# Swapping side chains on a minibinder for a 2'-5' RNA ligase

Prolines offer no backbone NH for hydrogen bonding, so how does a binder hold a stretch full of them? The C-terminal tail of the 2'-5' RNA ligase from an unclassified Novosphingobium poses this problem, with a proline-rich loop leading into a strand bearing two phenylalanines.

Target: MKPARVQDRFFFAVVPPVETAERIAAHARAMGLKRARVTADRLHMTLAITKDFDQGECPPAYVETLLRAGRRIAAAPFEMMLGKIVVGKESILAQPGEGHAGGKAVYDCIAQAMAGMRAPLRPKVRYSPHMTLSYDTALTSRGLRKLGFGWQVTEVLLIHSLVGLHRHEVLDRWPLVPPPVRQASFAF

Starting binder: DSELERRFRREAERVAPDVRRRLRLSPDDRFIIHAYEYRGETYFLIQYGDRWYLYHNGHLRRIRR

Predicted starting complex, target first:
Amino acid sequence: MKPARVQDRFFFAVVPPVETAERIAAHARAMGLKRARVTADRLHMTLAITKDFDQGECPPAYVETLLRAGRRIAAAPFEMMLGKIVVGKESILAQPGEGHAGGKAVYDCIAQAMAGMRAPLRPKVRYSPHMTLSYDTALTSRGLRKLGFGWQVTEVLLIHSLVGLHRHEVLDRWPLVPPPVRQASFAF
Amino acid sequence: DSELERRFRREAERVAPDVRRRLRLSPDDRFIIHAYEYRGETYFLIQYGDRWYLYHNGHLRRIRR
């Protein structure tokens, strides 16, 4: 018997509001994505991923660095609209139809902060925003449906994933606030 | 420069009543609006004591500073 290796992975994501997530999950079910569908409470658009660490090998300082990078995000809120569905090697994904540039601004903040602290995210993987809809590729959708679901992205979450156990924990979240340059202040 | 500040003042004065209403502030409560522009859009950081909010396009959200 070969037990699955448990790995720690961290990722920064944006999450649809509950009502939107429920509609996305219902739509995925209606489209025939039945097996291993991601439930509404687990739907997220991944913006940045760390490398995988064997259980217990991720330095606590690396997690603190991720938290510091999150606190330094300075990017505008933006509209995310799900676009095309892609059948990947091990999963079925939705990619942005709108919001790719907004997510890129967030990714760049994170990547630059991590690089400046000499703690790069994941080697050889660049910005590739995606929302996993199903971990099963048995149902293939040709002609690719566009998902017309969107939401205003106003915050970014840092999520700890226990890869192999399919467990996610939110470590922190940060509101999106564009960098204030040349501001003027008024009392009321 | 002073033209920009006058524009920000007008915009802050325009949104201040909505901020007061949505935060449920009394007429005696004081708050500060920090106005700035980012990529052609005006954003307002609202400071009420140690609480901070972002106001943009009619949306008001609590933020962490």

Nothing here is measured: the structures are modelled, and every outcome is a computed judgement of the interface.

The binder has 65 residues, and every higher number below belongs to the target. Initially, binder F31, I33 and A35 pair backbones with target F188, F186 and A184, the helix covers both target phenylalanines, and the sheet meets the prolines. Each design is compared with the parent, the best design so far.

## Y43I

Y43I ranks far worse. Y43, on the binder's second strand, rests against target P178, whereas the isoleucine design has no reliable placement. A branched aliphatic side chain may be a poor substitute for a flat ring beside proline.

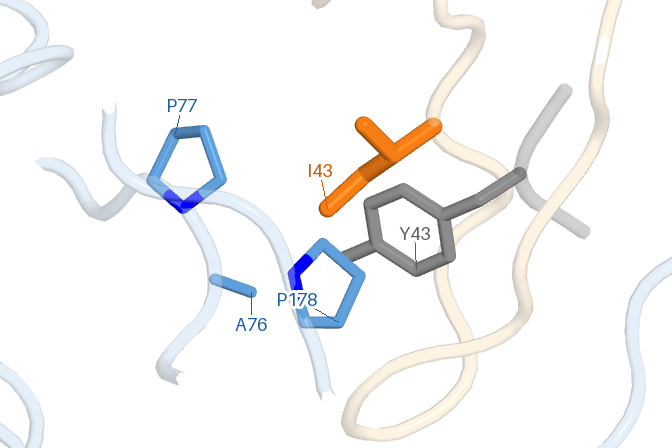
Y43I near target A76, P77 and P178, with the old side chain gray, the new one orange and target residues blue. In every panel, a dashed line is a polar contact in that particular model; the description keeps to bonds found in a majority of the models.

## Y38R

With Y38R, predicted binding is weaker. The first-strand tyrosine lies against target A76, P178 and P179, while arginine finds no lasting partner. Binder Y36 also loses P178, despite new contacts elsewhere with R182 and Q183. This nonpolar patch seems to suit a ring better than a flexible charge.

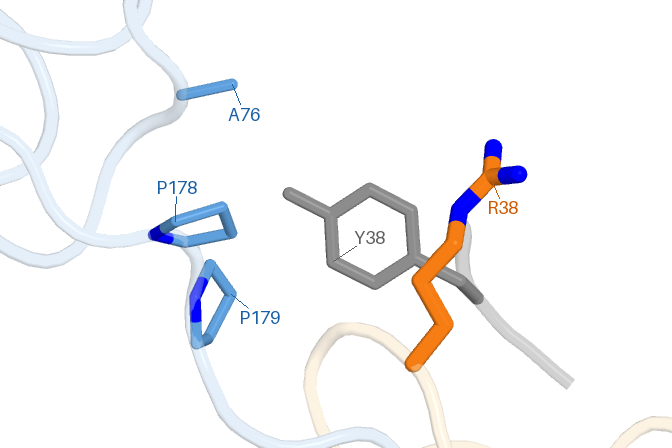
Y38R beside target A76, P178 and P179.

## Y36H

Y36H comes out far behind in the prediction. Y36, also on the first strand, spans target P178 to P180 and Q183, and hydrogen-bonds to the P178 backbone. With histidine, the binder cannot be placed confidently, perhaps because the smaller ring lacks that reach.

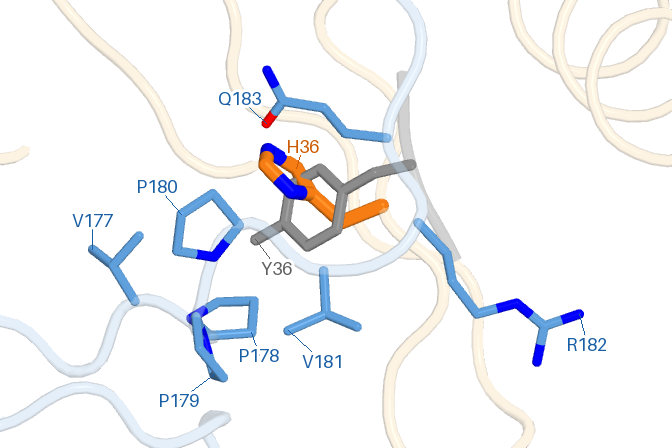
Y36H along target V177 to Q183.

## F8L+Q47E

F8L+Q47E is predicted to bind more tightly and becomes the parent. In the helix, F8 touches target A184 and F186, while leucine keeps only F186. Second-strand position 47 makes no persistent contact as either residue. The contacts do not explain the gain, and neither swap can be credited alone.

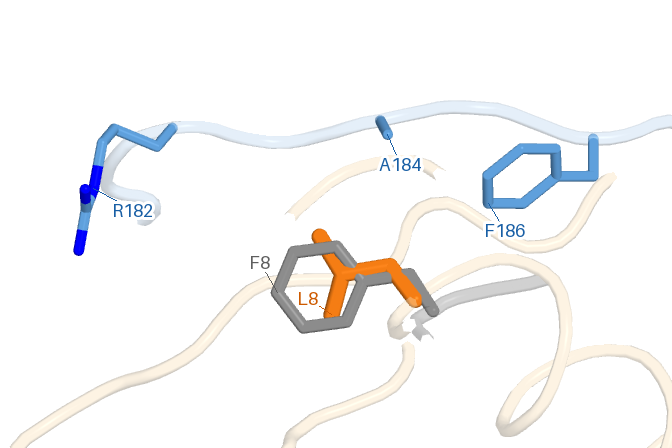
F8L near target R182, A184 and F186.

## A35M

A35M ranks far worse. Methionine keeps alanine's backbone bond to target A184, adds one to Q183 and touches F186, but the binder shifts and its Y36 loses P178. Extra bulk in the paired strand probably disturbs the fit further along.

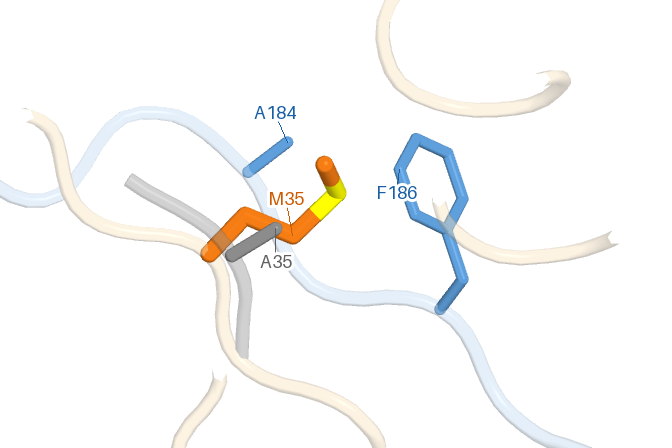
A35M near target A184 and F186, with the old binder laid onto the new pose.

## E5R

E5R leaves predicted binding about the same, and the parent stays. Both residues lean on target F186 from the helix, suggesting that their carbon stems matter more than their charges.

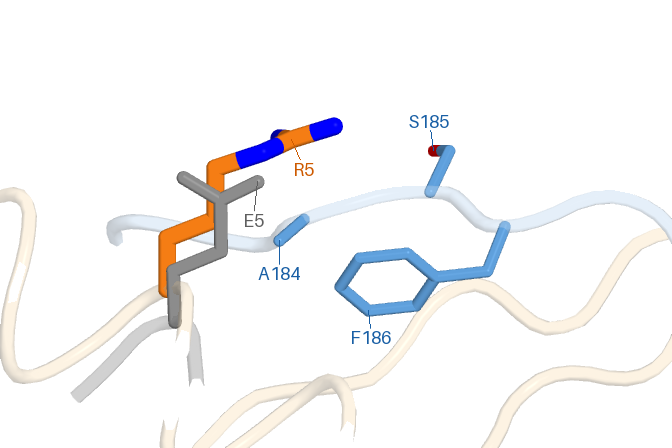
E5R beside target A184, S185 and F186.

## R20K

R20K ranks level with the parent and is not kept. This helical arginine only grazes target F188, and lysine keeps the charge without a stable contact, so little seems at stake.

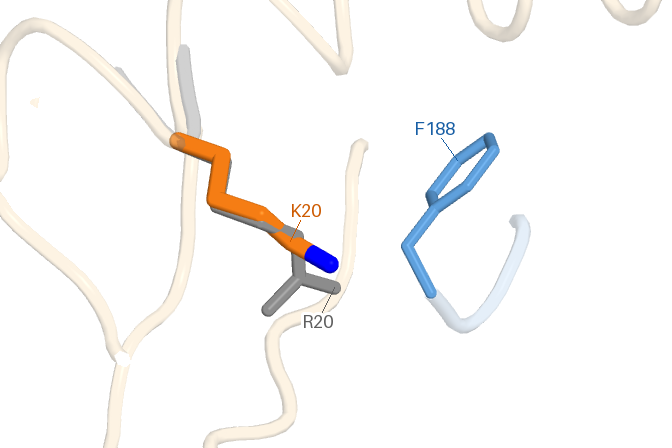
R20K near target F188.

## Y36H+R61Q

Predicted binding is weaker for Y36H+R61Q. Histidine retains target P180 and Q183, hydrogen-bonding to the latter, but gives up P178 and P179. On the fourth strand, Q61 still touches T154 and trades arginine's hydrogen bond to the L176 backbone for one to T154. The earlier Y36H result makes histidine the likelier cause.

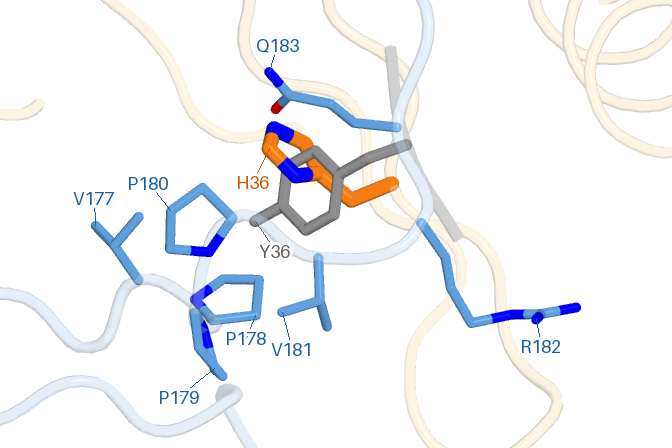
Y36H, from the paired swap, along target V177 to Q183.

## Y43N

Y43N falls far behind in the prediction. Asparagine loses tyrosine's contact with target P178, and binder Y36 and Y38 also lose part of their hold on the prolines. Y43 may therefore support its neighbours too.

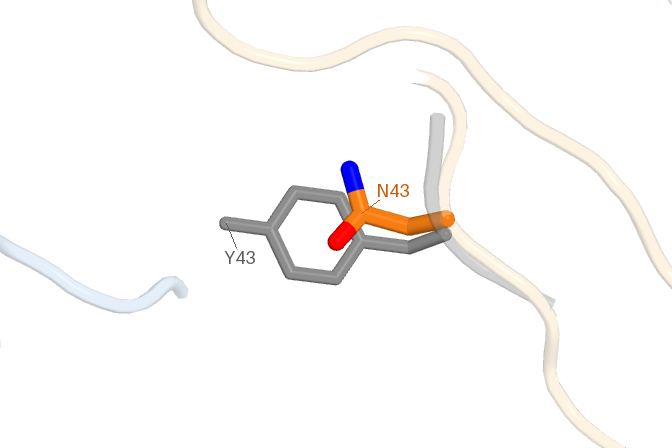
Y43N with the old binder laid onto the new pose and no target residue close enough to draw.

## D1E

D1E ranks far worse. The N-terminal aspartate merely brushes target R182, yet the glutamate design has no dependable pose. The contacts cannot explain so large an effect from one extra methylene.

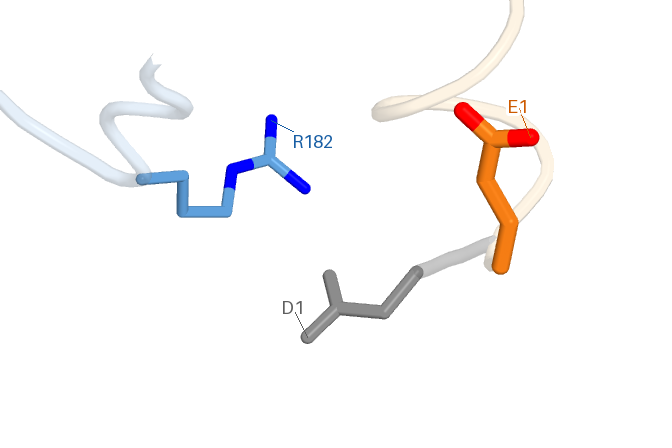
D1E near target R182, with the variant laid onto the earlier design's pose.

## R61Q

R61Q alone comes out ahead in the prediction and joins the parent. Glutamine stays against target T154 but lacks arginine's bond to the L176 backbone, so the contacts offer no clear reason for the gain. The result does point to histidine as the liability in Y36H+R61Q.

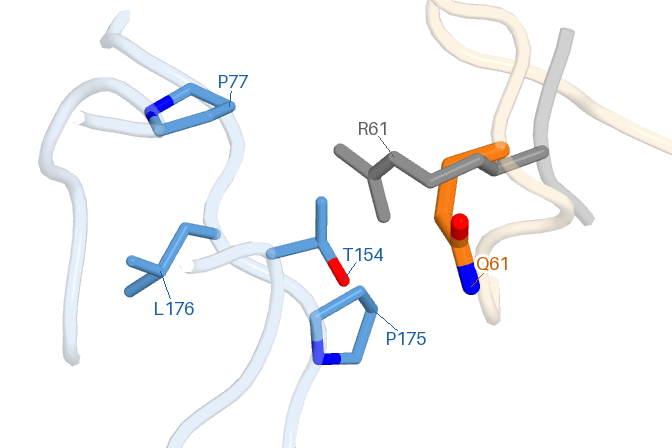
R61Q near target P77, T154, P175 and L176.

## D28E

D28E makes no appreciable difference to predicted binding and is dropped. Neither acid in this binder loop engages the target consistently.

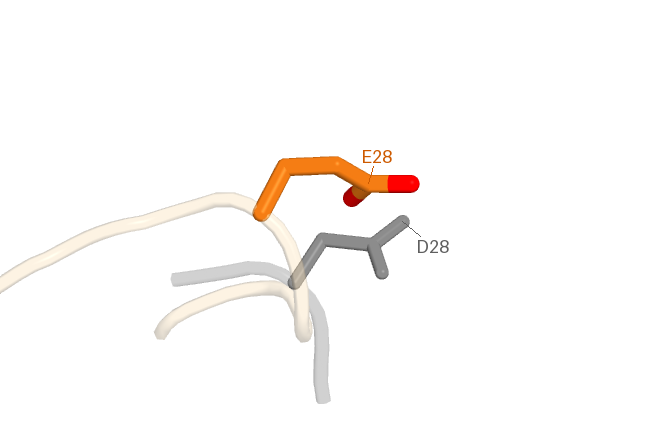
D28E, with no target residue close enough to draw.

## L45Y

With L45Y, predicted binding is stronger, and the swap is carried forward. The second-strand leucine hardly reaches target V177 and Q183, whereas tyrosine lies against V177 and P178 and hydrogen-bonds to the L176 backbone. Binder Y36 gains V177 but loses P179 and its bond to P178. The new ring and hydroxyl plausibly outweigh those losses.

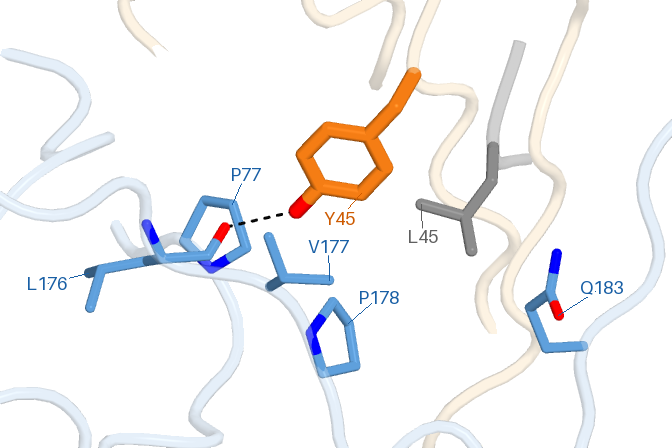
L45Y among target P77, L176, V177, P178 and Q183.

## Y43W

Y43W is predicted to bind far more weakly. Tryptophan touches target A76, P77 and P178, just as tyrosine does in this parent, so the contacts leave the drop unexplained. Together with Y43I and Y43N, it suggests a need for tyrosine's particular shape or hydroxyl.

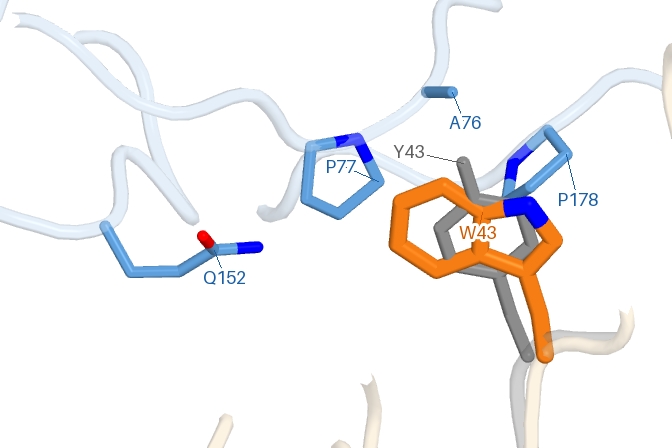
Y43W near target A76, P77, Q152 and P178.

## E37K+R64Y

E37K+R64Y ranks far worse. First-strand E37 has a backbone bond and a salt bridge to target R182, and lysine keeps neither. Near the binder's C-terminus, R64 touches the like-charged R173, while tyrosine makes no sustained contact. Charge reversal beside R182 is a plausible cause, but neither swap is tested alone.

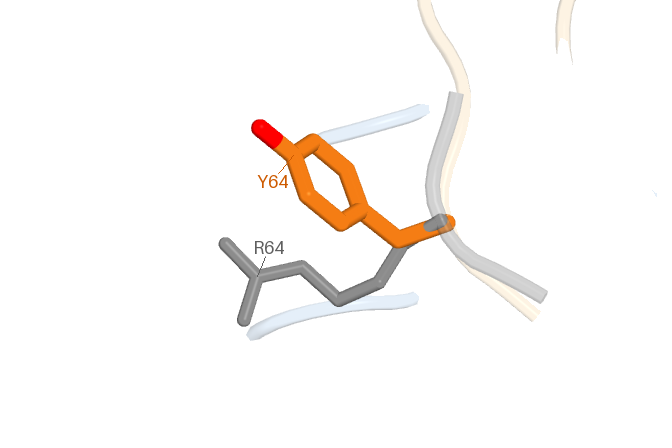
R64Y with the old binder laid onto the new pose and no target residue close enough to draw.

## What this target wants

The best design carries F8L+L45Y+Q47E+R61Q. It ranks far better than the start, with a confidently predicted interface.

Final binder: DSELERRLRREAERVAPDVRRRLRLSPDDRFIIHAYEYRGETYFYIEYGDRWYLYHNGHLQRIRR

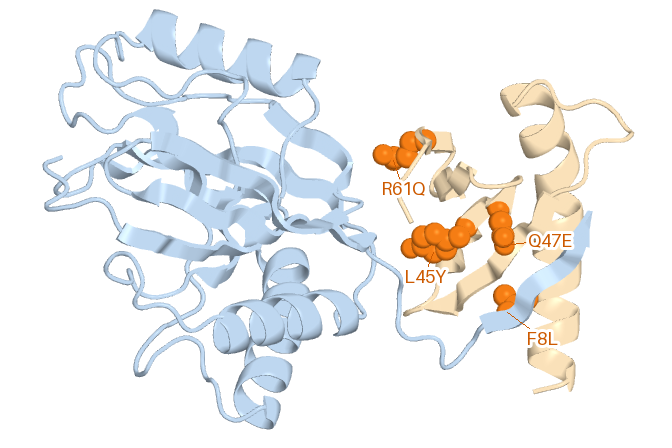
The final complex, with the target pale blue, the binder pale orange and changed side chains as orange spheres.

The predictions favor tyrosines at binder positions 36, 38, 43 and 45, covering the target's proline-rich loop and nearby A76 and P77. They also favor a strand that pairs with the target's tail through F31, I33, A35 and E37, with a small side chain at 35 and, less certainly, an acid at 37 facing R182.

Binder L8, A12, A16, F31 and I33 supply nonpolar surface around target F186 and F188, and position 5 tolerates either charge. Beside target T154, glutamine at 61 is preferred to arginine.

The predictions argue against replacing the tyrosines, even with another ring at 36 or 43, against bulk at 35 and, for unclear reasons, against glutamate at 1.